The starting design is a 67-residue minibinder with two helices, and it has no reliably predicted way of sitting on its target, the biopolymer transporter ExbD from Xanthomonadales. All structures and outcomes here come from prediction rather than measurement, so real binding may differ.

Target: MLLAACGSKAVVVPNVAQAPNIPATFDVTLLADKDNQFDFDGAPLTPEDLRGAFRYRIEEHLPMSTVLLKRGEKQKIKKEHMSTLARIALEMKFKAFVLENDGAISQLVTELPAAD

Starting design: NDDDFLDDELEYIRQFLRNYRRGERGGRERSREERRRRRRRLRFLLRMLDYVLRRRRELRAAARRAA

Structure prediction before any mutation:
Amino acid sequence: MLLAACGSKAVVVPNVAQAPNIPATFDVTLLADKDNQFDFDGAPLTPEDLRGAFRYRIEEHLPMSTVLLKRGEKQKIKKEHMSTLARIALEMKFKAFVLENDGAISQLVTELPAAD
Amino acid sequence: NDDDFLDDELEYIRQFLRNYRRGERGGRERSREERRRRRRRLRFLLRMLDYVLRRRRELRAAARRAA
Repeated sequence: MLLAACGSKAVVVPNVAQAPNIPATFDVTLLADKDNQFDFDGAPLTPEDLRGAFRYRIEEHLPMSTVLLKRGEKQKIKKEHMSTLARIALEMKFKAFVLENDGAISQLVTELPAAD
Repeated sequence: NDDDFLDDELEYIRQFLRNYRRGERGGRERSREERRRRRRRLRFLLRMLDYVLRRRRELRAAARRAA
């Protein structure tokens, strides 16, 4: 059983292919913010803040199955934003999506680098 | 478990509040937008604190009834 932390790093490999099961609405929408933060309902949250907010939603039985990441007004989506959200999505068992610059929505997946 | 998560979250928010007060005194270089963003984050974390304290009271009360 390989549950050891040694050598296990989550690598986000965004898939630009359009997924056929993209939902019409999302339970949570986040905006990319500076310093690897996420704007949630107008509040700039660190990854740790975000985990707390999502745990709250889950424990209160609020919908938390789908999360959309969009660029912020002053912050483009960076690879670190995508990595962070993908790891949290894997940890907390929700589906994460990204709004691309062309308006397409792609699903954000977690992949180990040995896929090549 | 729920108790461990709530205790960890409480300590995180308390540490944030101590640091926030210190940062208010030394924040001469913050822009108006940055101050507004800090306040919004503060308000969010205060709501989470209220939730955490309420939930802890509920869990403790339930444990007393079960004993």

Each candidate makes one or more swaps in the working design, the best binder so far, and is compared with it.

Problem: How does Y12F+F44W+M48Y affect predicted binding?

Solution: Predicted binding suffers. The swaps remove a hydroxyl from the binder's first helix and put larger aromatic side chains on its second. Neither design docks reliably, and no single swap can be blamed.

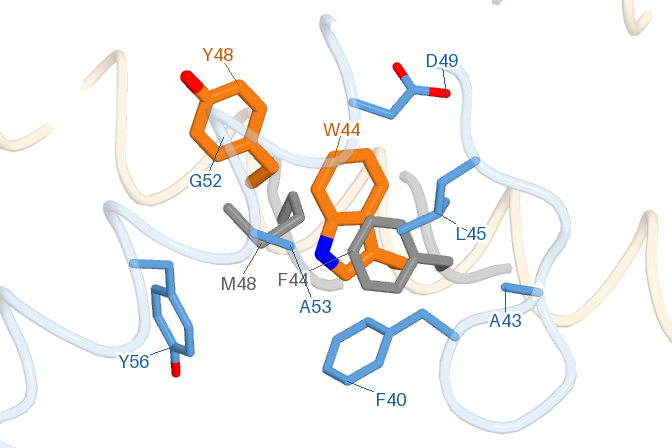
F44W and M48Y near target F40, L45 and Y56, with old side chains gray, new ones orange and target residues blue. Dashes in these pictures mark polar contacts in a single prediction; the discussion ignores those that don't recur across predictions.

Problem: Up, down or flat: where does R41Y send predicted binding?

Solution: Down. A neutral ring replaces a positive charge on the second helix. With both placements uncertain, contacts cannot explain the loss.

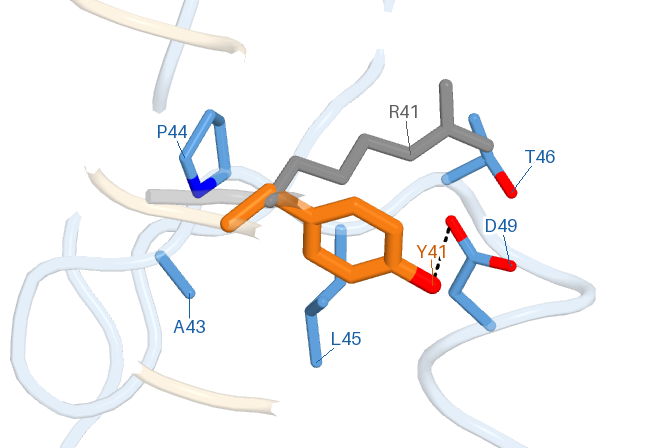
R41Y near target P44, L45 and D49.

Problem: Which is predicted to bind more strongly, F44L or the working design?

Solution: The working design. Leucine keeps this second-helix position hydrophobic but gives up the ring, and the binder still has no settled position.

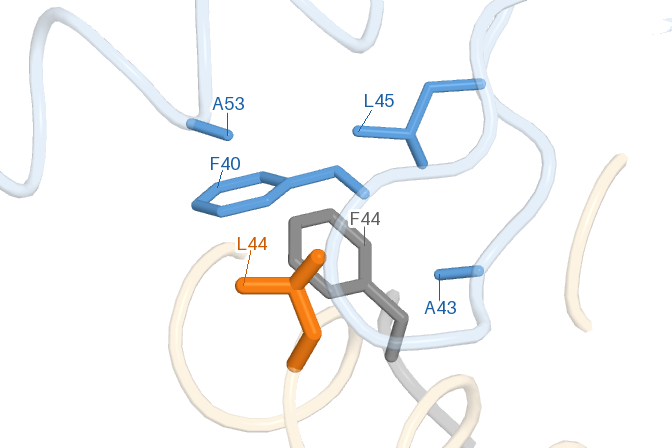
F44L near target F40, A43 and L45.

Problem: If we introduce R37P, should we expect an improvement?

Solution: No, expect a decline. Proline removes a charge and may disturb the second helix, though there are no dependable contacts to check.

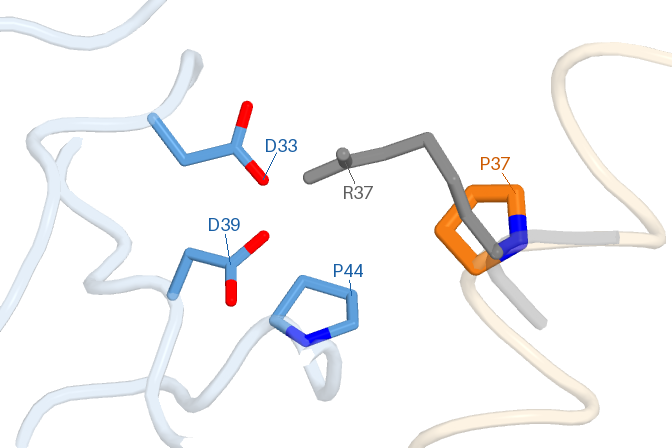
R37P near target D33, D39 and P44.

Problem: Is F5V predicted to bind worse than the working design?

Solution: Yes. Valine is smaller than phenylalanine and less suited to a helix. That could matter in the first helix, but the docking remains too uncertain to say.

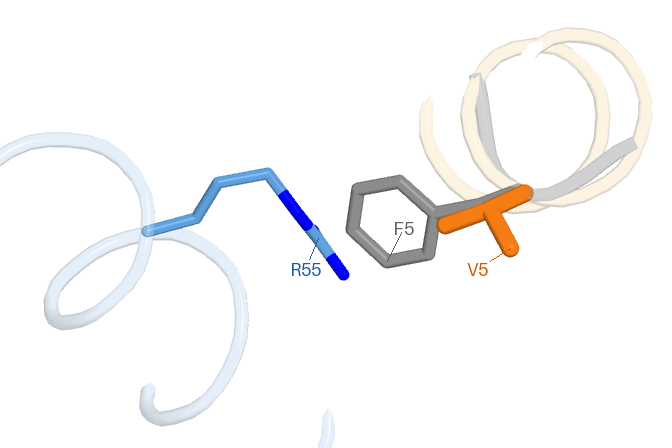
F5V near target R55, with the old binder laid onto the new pose.

Problem: Characterise the predicted effect of L45E.

Solution: Predicted binding is essentially unaltered. An acid replaces a hydrophobic side chain on the second helix, and the binder's placement stays unresolved.

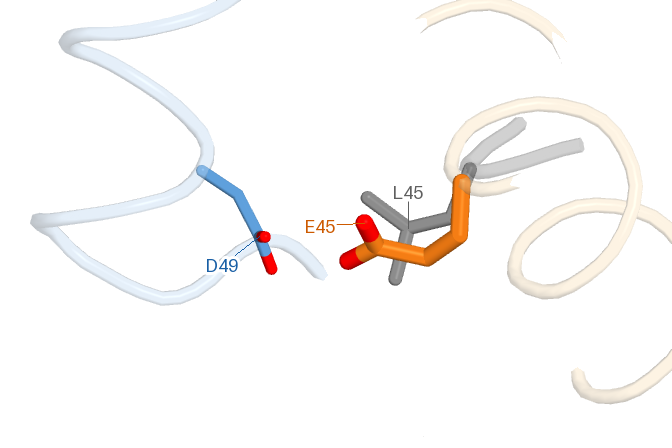
L45E near target D49.

Problem: Does E9G move predicted binding up, down or not at all?

Solution: Down. Glycine removes an acidic side chain and may loosen the first helix. Again, no trustworthy interface is available to reveal the cause.

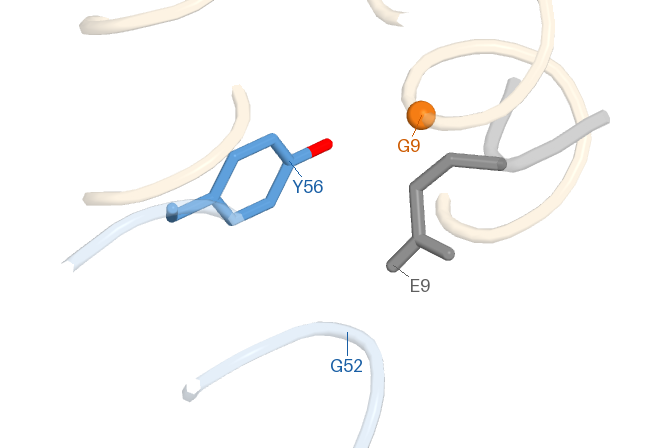
E9G near target G52 and Y56.

Problem: Rank D2E+R41Y+Y51D against the working design.

Solution: The working design is predicted to bind more strongly. The candidate lengthens an acid on the first helix, while the second gains a ring at 41 and trades one for an acid at 51. It does not dock convincingly, so the starting design stays.

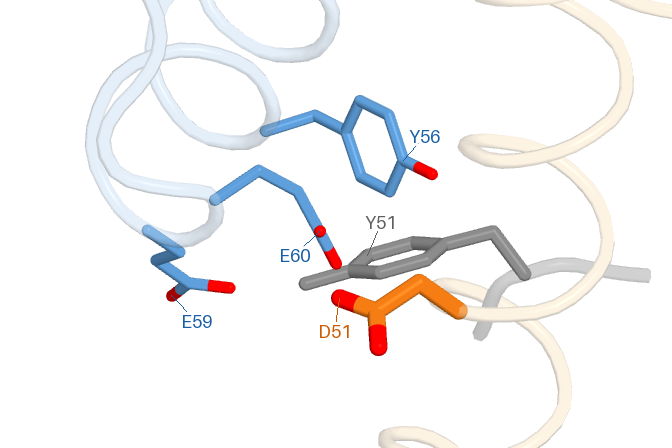
Y51D near target Y56, E59 and E60.

Problem: Should we expect M48I to improve the binder?

Solution: Yes, improvement is expected. A defined pose emerges, with the binder's I48, on the second helix, resting against Y56 on a target helix. Isoleucine is branched and less flexible than methionine, which may help it settle against the ring. M48I is carried forward.

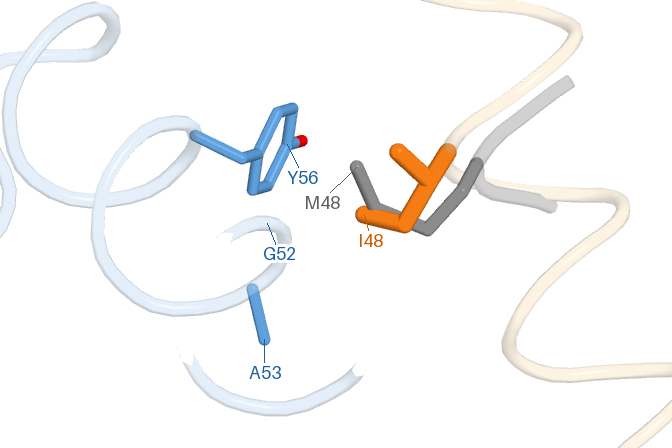
M48I near target G52, A53 and Y56.

Problem: Is F16K a worse predicted binder than the working design?

Solution: Yes, far worse. The binder's F16, on the first helix, has no consistent contact with the target, yet with lysine there the pose becomes uncertain. The contacts do not account for this.

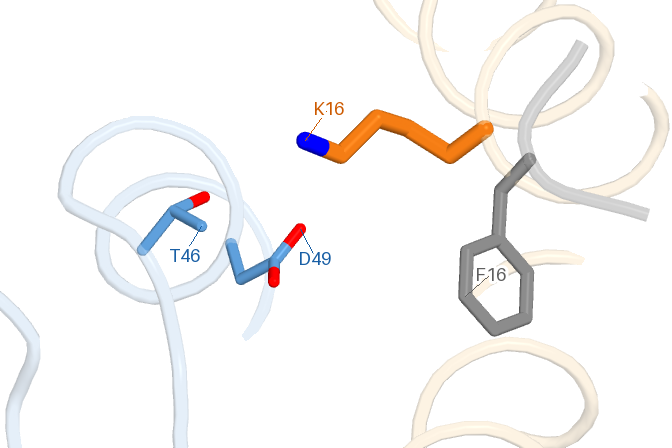
F16K near target T46 and D49.

Problem: What does R41Y do to predicted binding now that I48 is present?

Solution: Predicted binding suffers greatly. The binder's R41 lies against target P44 and forms a salt bridge with target D49. Tyrosine cannot supply that charge, a plausible reason why this candidate loses its defined pose.

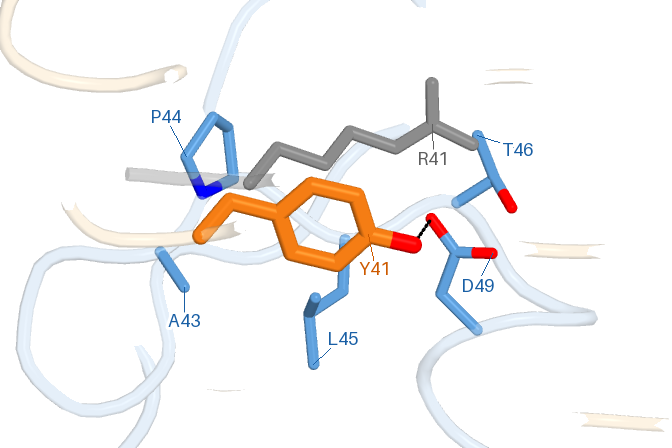
R41Y near target P44, L45 and D49.

Problem: Up, down or flat: what is predicted for E9Q?

Solution: Flat. The binder's E9 sits near another negative charge, target E48, while neutral Q9 only grazes target G52. Removing the apparent repulsion brings no clear benefit, and E9 stays.

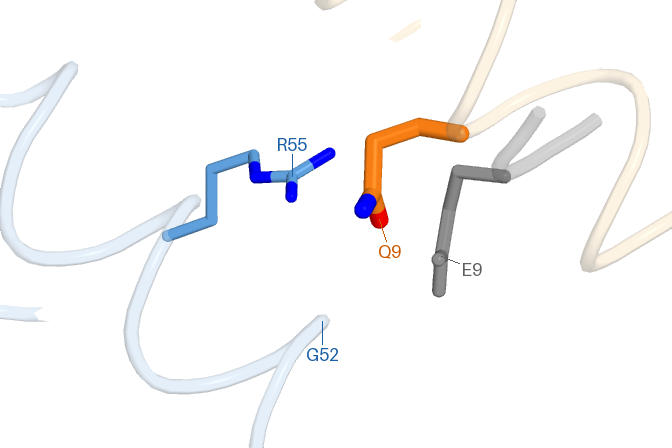
E9Q near target G52 and R55.

Problem: Which should bind more strongly, R37A or the working design?

Solution: The working design, by a wide predicted margin. The binder's R37 forms a salt bridge with D33 and leans on P44, both on target strands, despite the nearby positive charge of target K34. With alanine, the binder no longer docks reliably. Arginine's reach and charge probably anchor this part of the second helix.

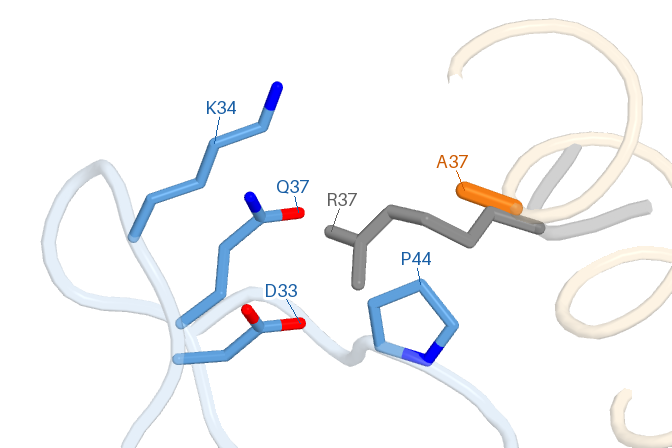
R37A near target D33, K34, Q37 and P44.

Problem: If we introduce F16K+R41Y+Y51D, should we expect an improvement?

Solution: Yes, a large one is expected. Where the binder's F16 had no lasting contact, K16 forms salt bridges with target E48 and D49. The binder's Y41 gives up arginine's salt bridge and its contact with target P44, but packs against target L45 and D49 and hydrogen-bonds to D49. The binder's Y51 lay against target Y56 and E60, whereas D51 touches Y56 and hydrogen-bonds to it.

Elsewhere, the binder's R40 gains a salt bridge with target D39, a hydrogen bond to the backbone of target G42 and packing against target P44. The binder's D2 no longer sits near the like charge of target E59, its F5 leaves target R55, and its Y12 loses a hydrogen bond to target D49.

F16K and R41Y each fare badly alone, so the gain appears to depend on the combination. Perhaps lysine takes over pairing with target D49, freeing position 41 to pack. Y51D is never tested alone, and its share is unknown. All three swaps are carried forward.

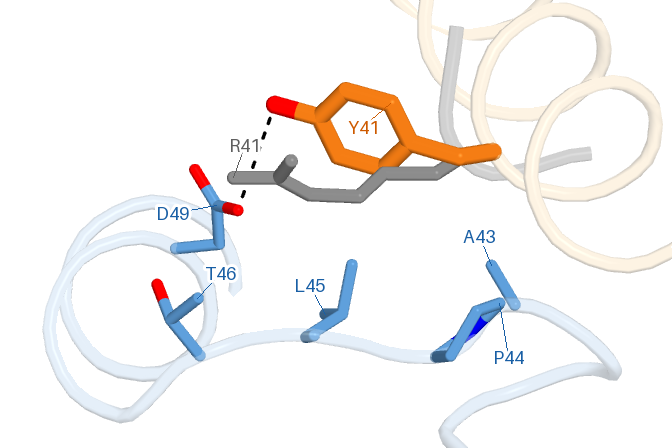
R41Y near target P44, L45 and D49.

Problem: Is E9Q predicted to bind worse than this new working design?

Solution: Yes, far worse. The binder's E9 now forms a salt bridge with target R55 and packs against target Y56, whereas Q9 merely brushes target G52 and Y56. The binder's D51 also loses its hydrogen bond to target Y56. Its F5 and Y12 gain packing on target R55 and E48 respectively, but its D2 again approaches the negative target E59. The same swap was harmless earlier, which suggests that the charge matters once it has a partner.

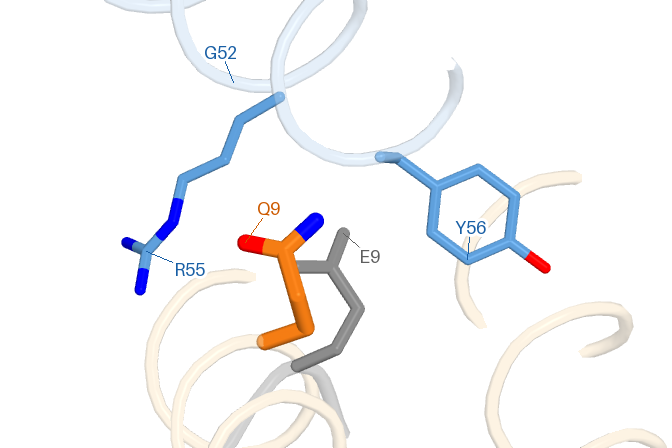
E9Q near target G52, R55 and Y56.

Problem: Characterise the effect of I48W on predicted binding.

Solution: Predicted binding improves. In the current pose, the binder's I48 no longer keeps steady contact with the target. W48 spreads across target G52, A53 and Y56, and the binder's R47 gains a salt bridge with D41 in a target loop. The tiny glycine and alanine probably leave room on the target helix for tryptophan's broad ring system. I48W is carried forward.

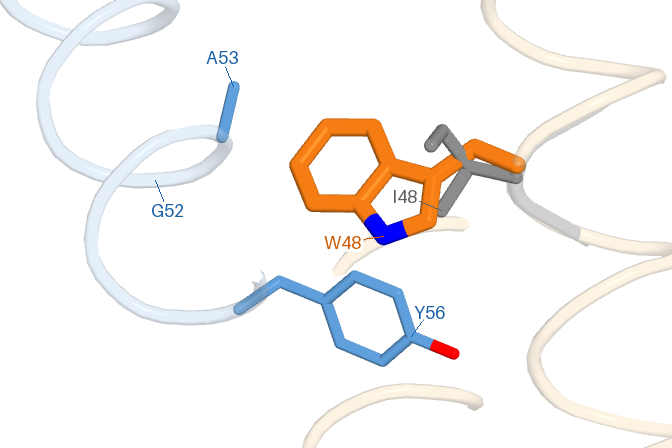
I48W near target G52, A53 and Y56.

Problem: Does E34D send predicted binding up, down or neither way?

Solution: Neither; it is flat. The binder's E34, on the second helix, only skims target K34, while the shorter D34 forms a salt bridge with it. An extra charge pair evidently need not help, perhaps because water competes for it. E34 stays.

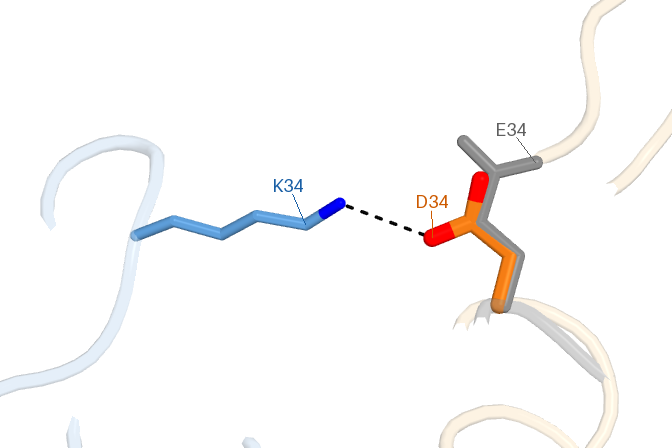
E34D near target K34.

Problem: Rank W48Y against the working design.

Solution: The working design is predicted to bind far more strongly. The binder's Y48 still lies against target Y56 and hydrogen-bonds to the backbone of target G52, but lacks tryptophan's packing on G52 and A53.

The binder's E9 also loses its packing on target Y56, and its R47 loses a hydrogen bond to the backbone of target D41. Its D51 now hydrogen-bonds to target Y56 through the backbone instead, and its Y12 gains a hydrogen bond to target D49. The new bonds apparently cannot replace broad nonpolar coverage, so W48 stays.

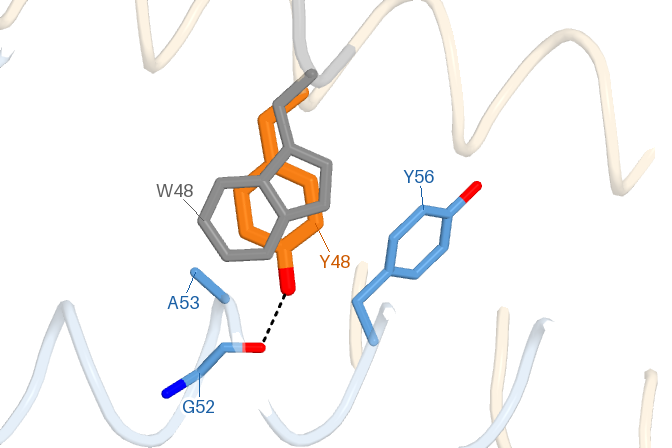
W48Y near target G52, A53 and Y56.

The best design overall is the start with F16K+R41Y+M48W+Y51D. It has a confidently modelled interface and is predicted to bind far better than the start.

Final design: NDDDFLDDELEYIRQKLRNYRRGERGGRERSREERRRRRRYLRFLLRWLDDVLRRRRELRAAARRAA

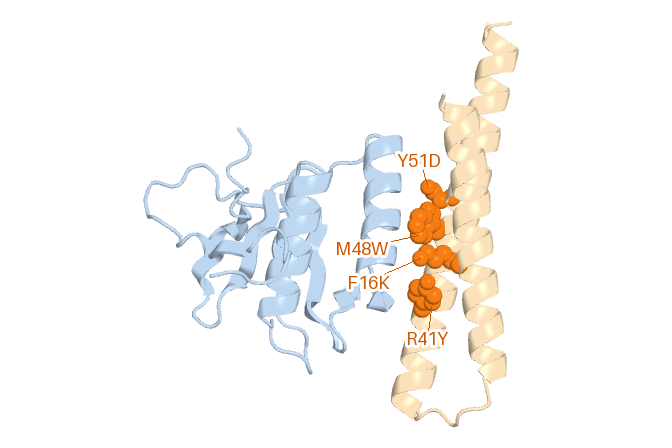
The whole final complex, with the target pale blue, the binder pale orange and side chains that differ from the start as orange spheres.

For this target, the predictions favor a nonpolar core flanked by matched charges. At binder position 48, they favor a broad tryptophan over target G52, A53 and Y56. The binder's F44 covers target F40, A43 and L45, while its F5, V52 and D51 gather around target Y56.

Around that core, the favored side chains are an acid at binder position 9 for target R55 and an arginine at 37 for target D33. Near target D49, the predictions favor lysine at binder position 16 and tyrosine at 41, introduced together with aspartate at 51. The binder's R40, R47 and R55 pair with target D39, D41 and E60 respectively, and its E33 pairs with target K74, though no swap tests these pairs directly.

The predictions argue against trimming the binder's R37, neutralising its E9 once that charge is paired, replacing its W48 with tyrosine, or introducing F16K or R41Y alone. They also caution against assuming that an added salt bridge or hydrogen bond is a gain.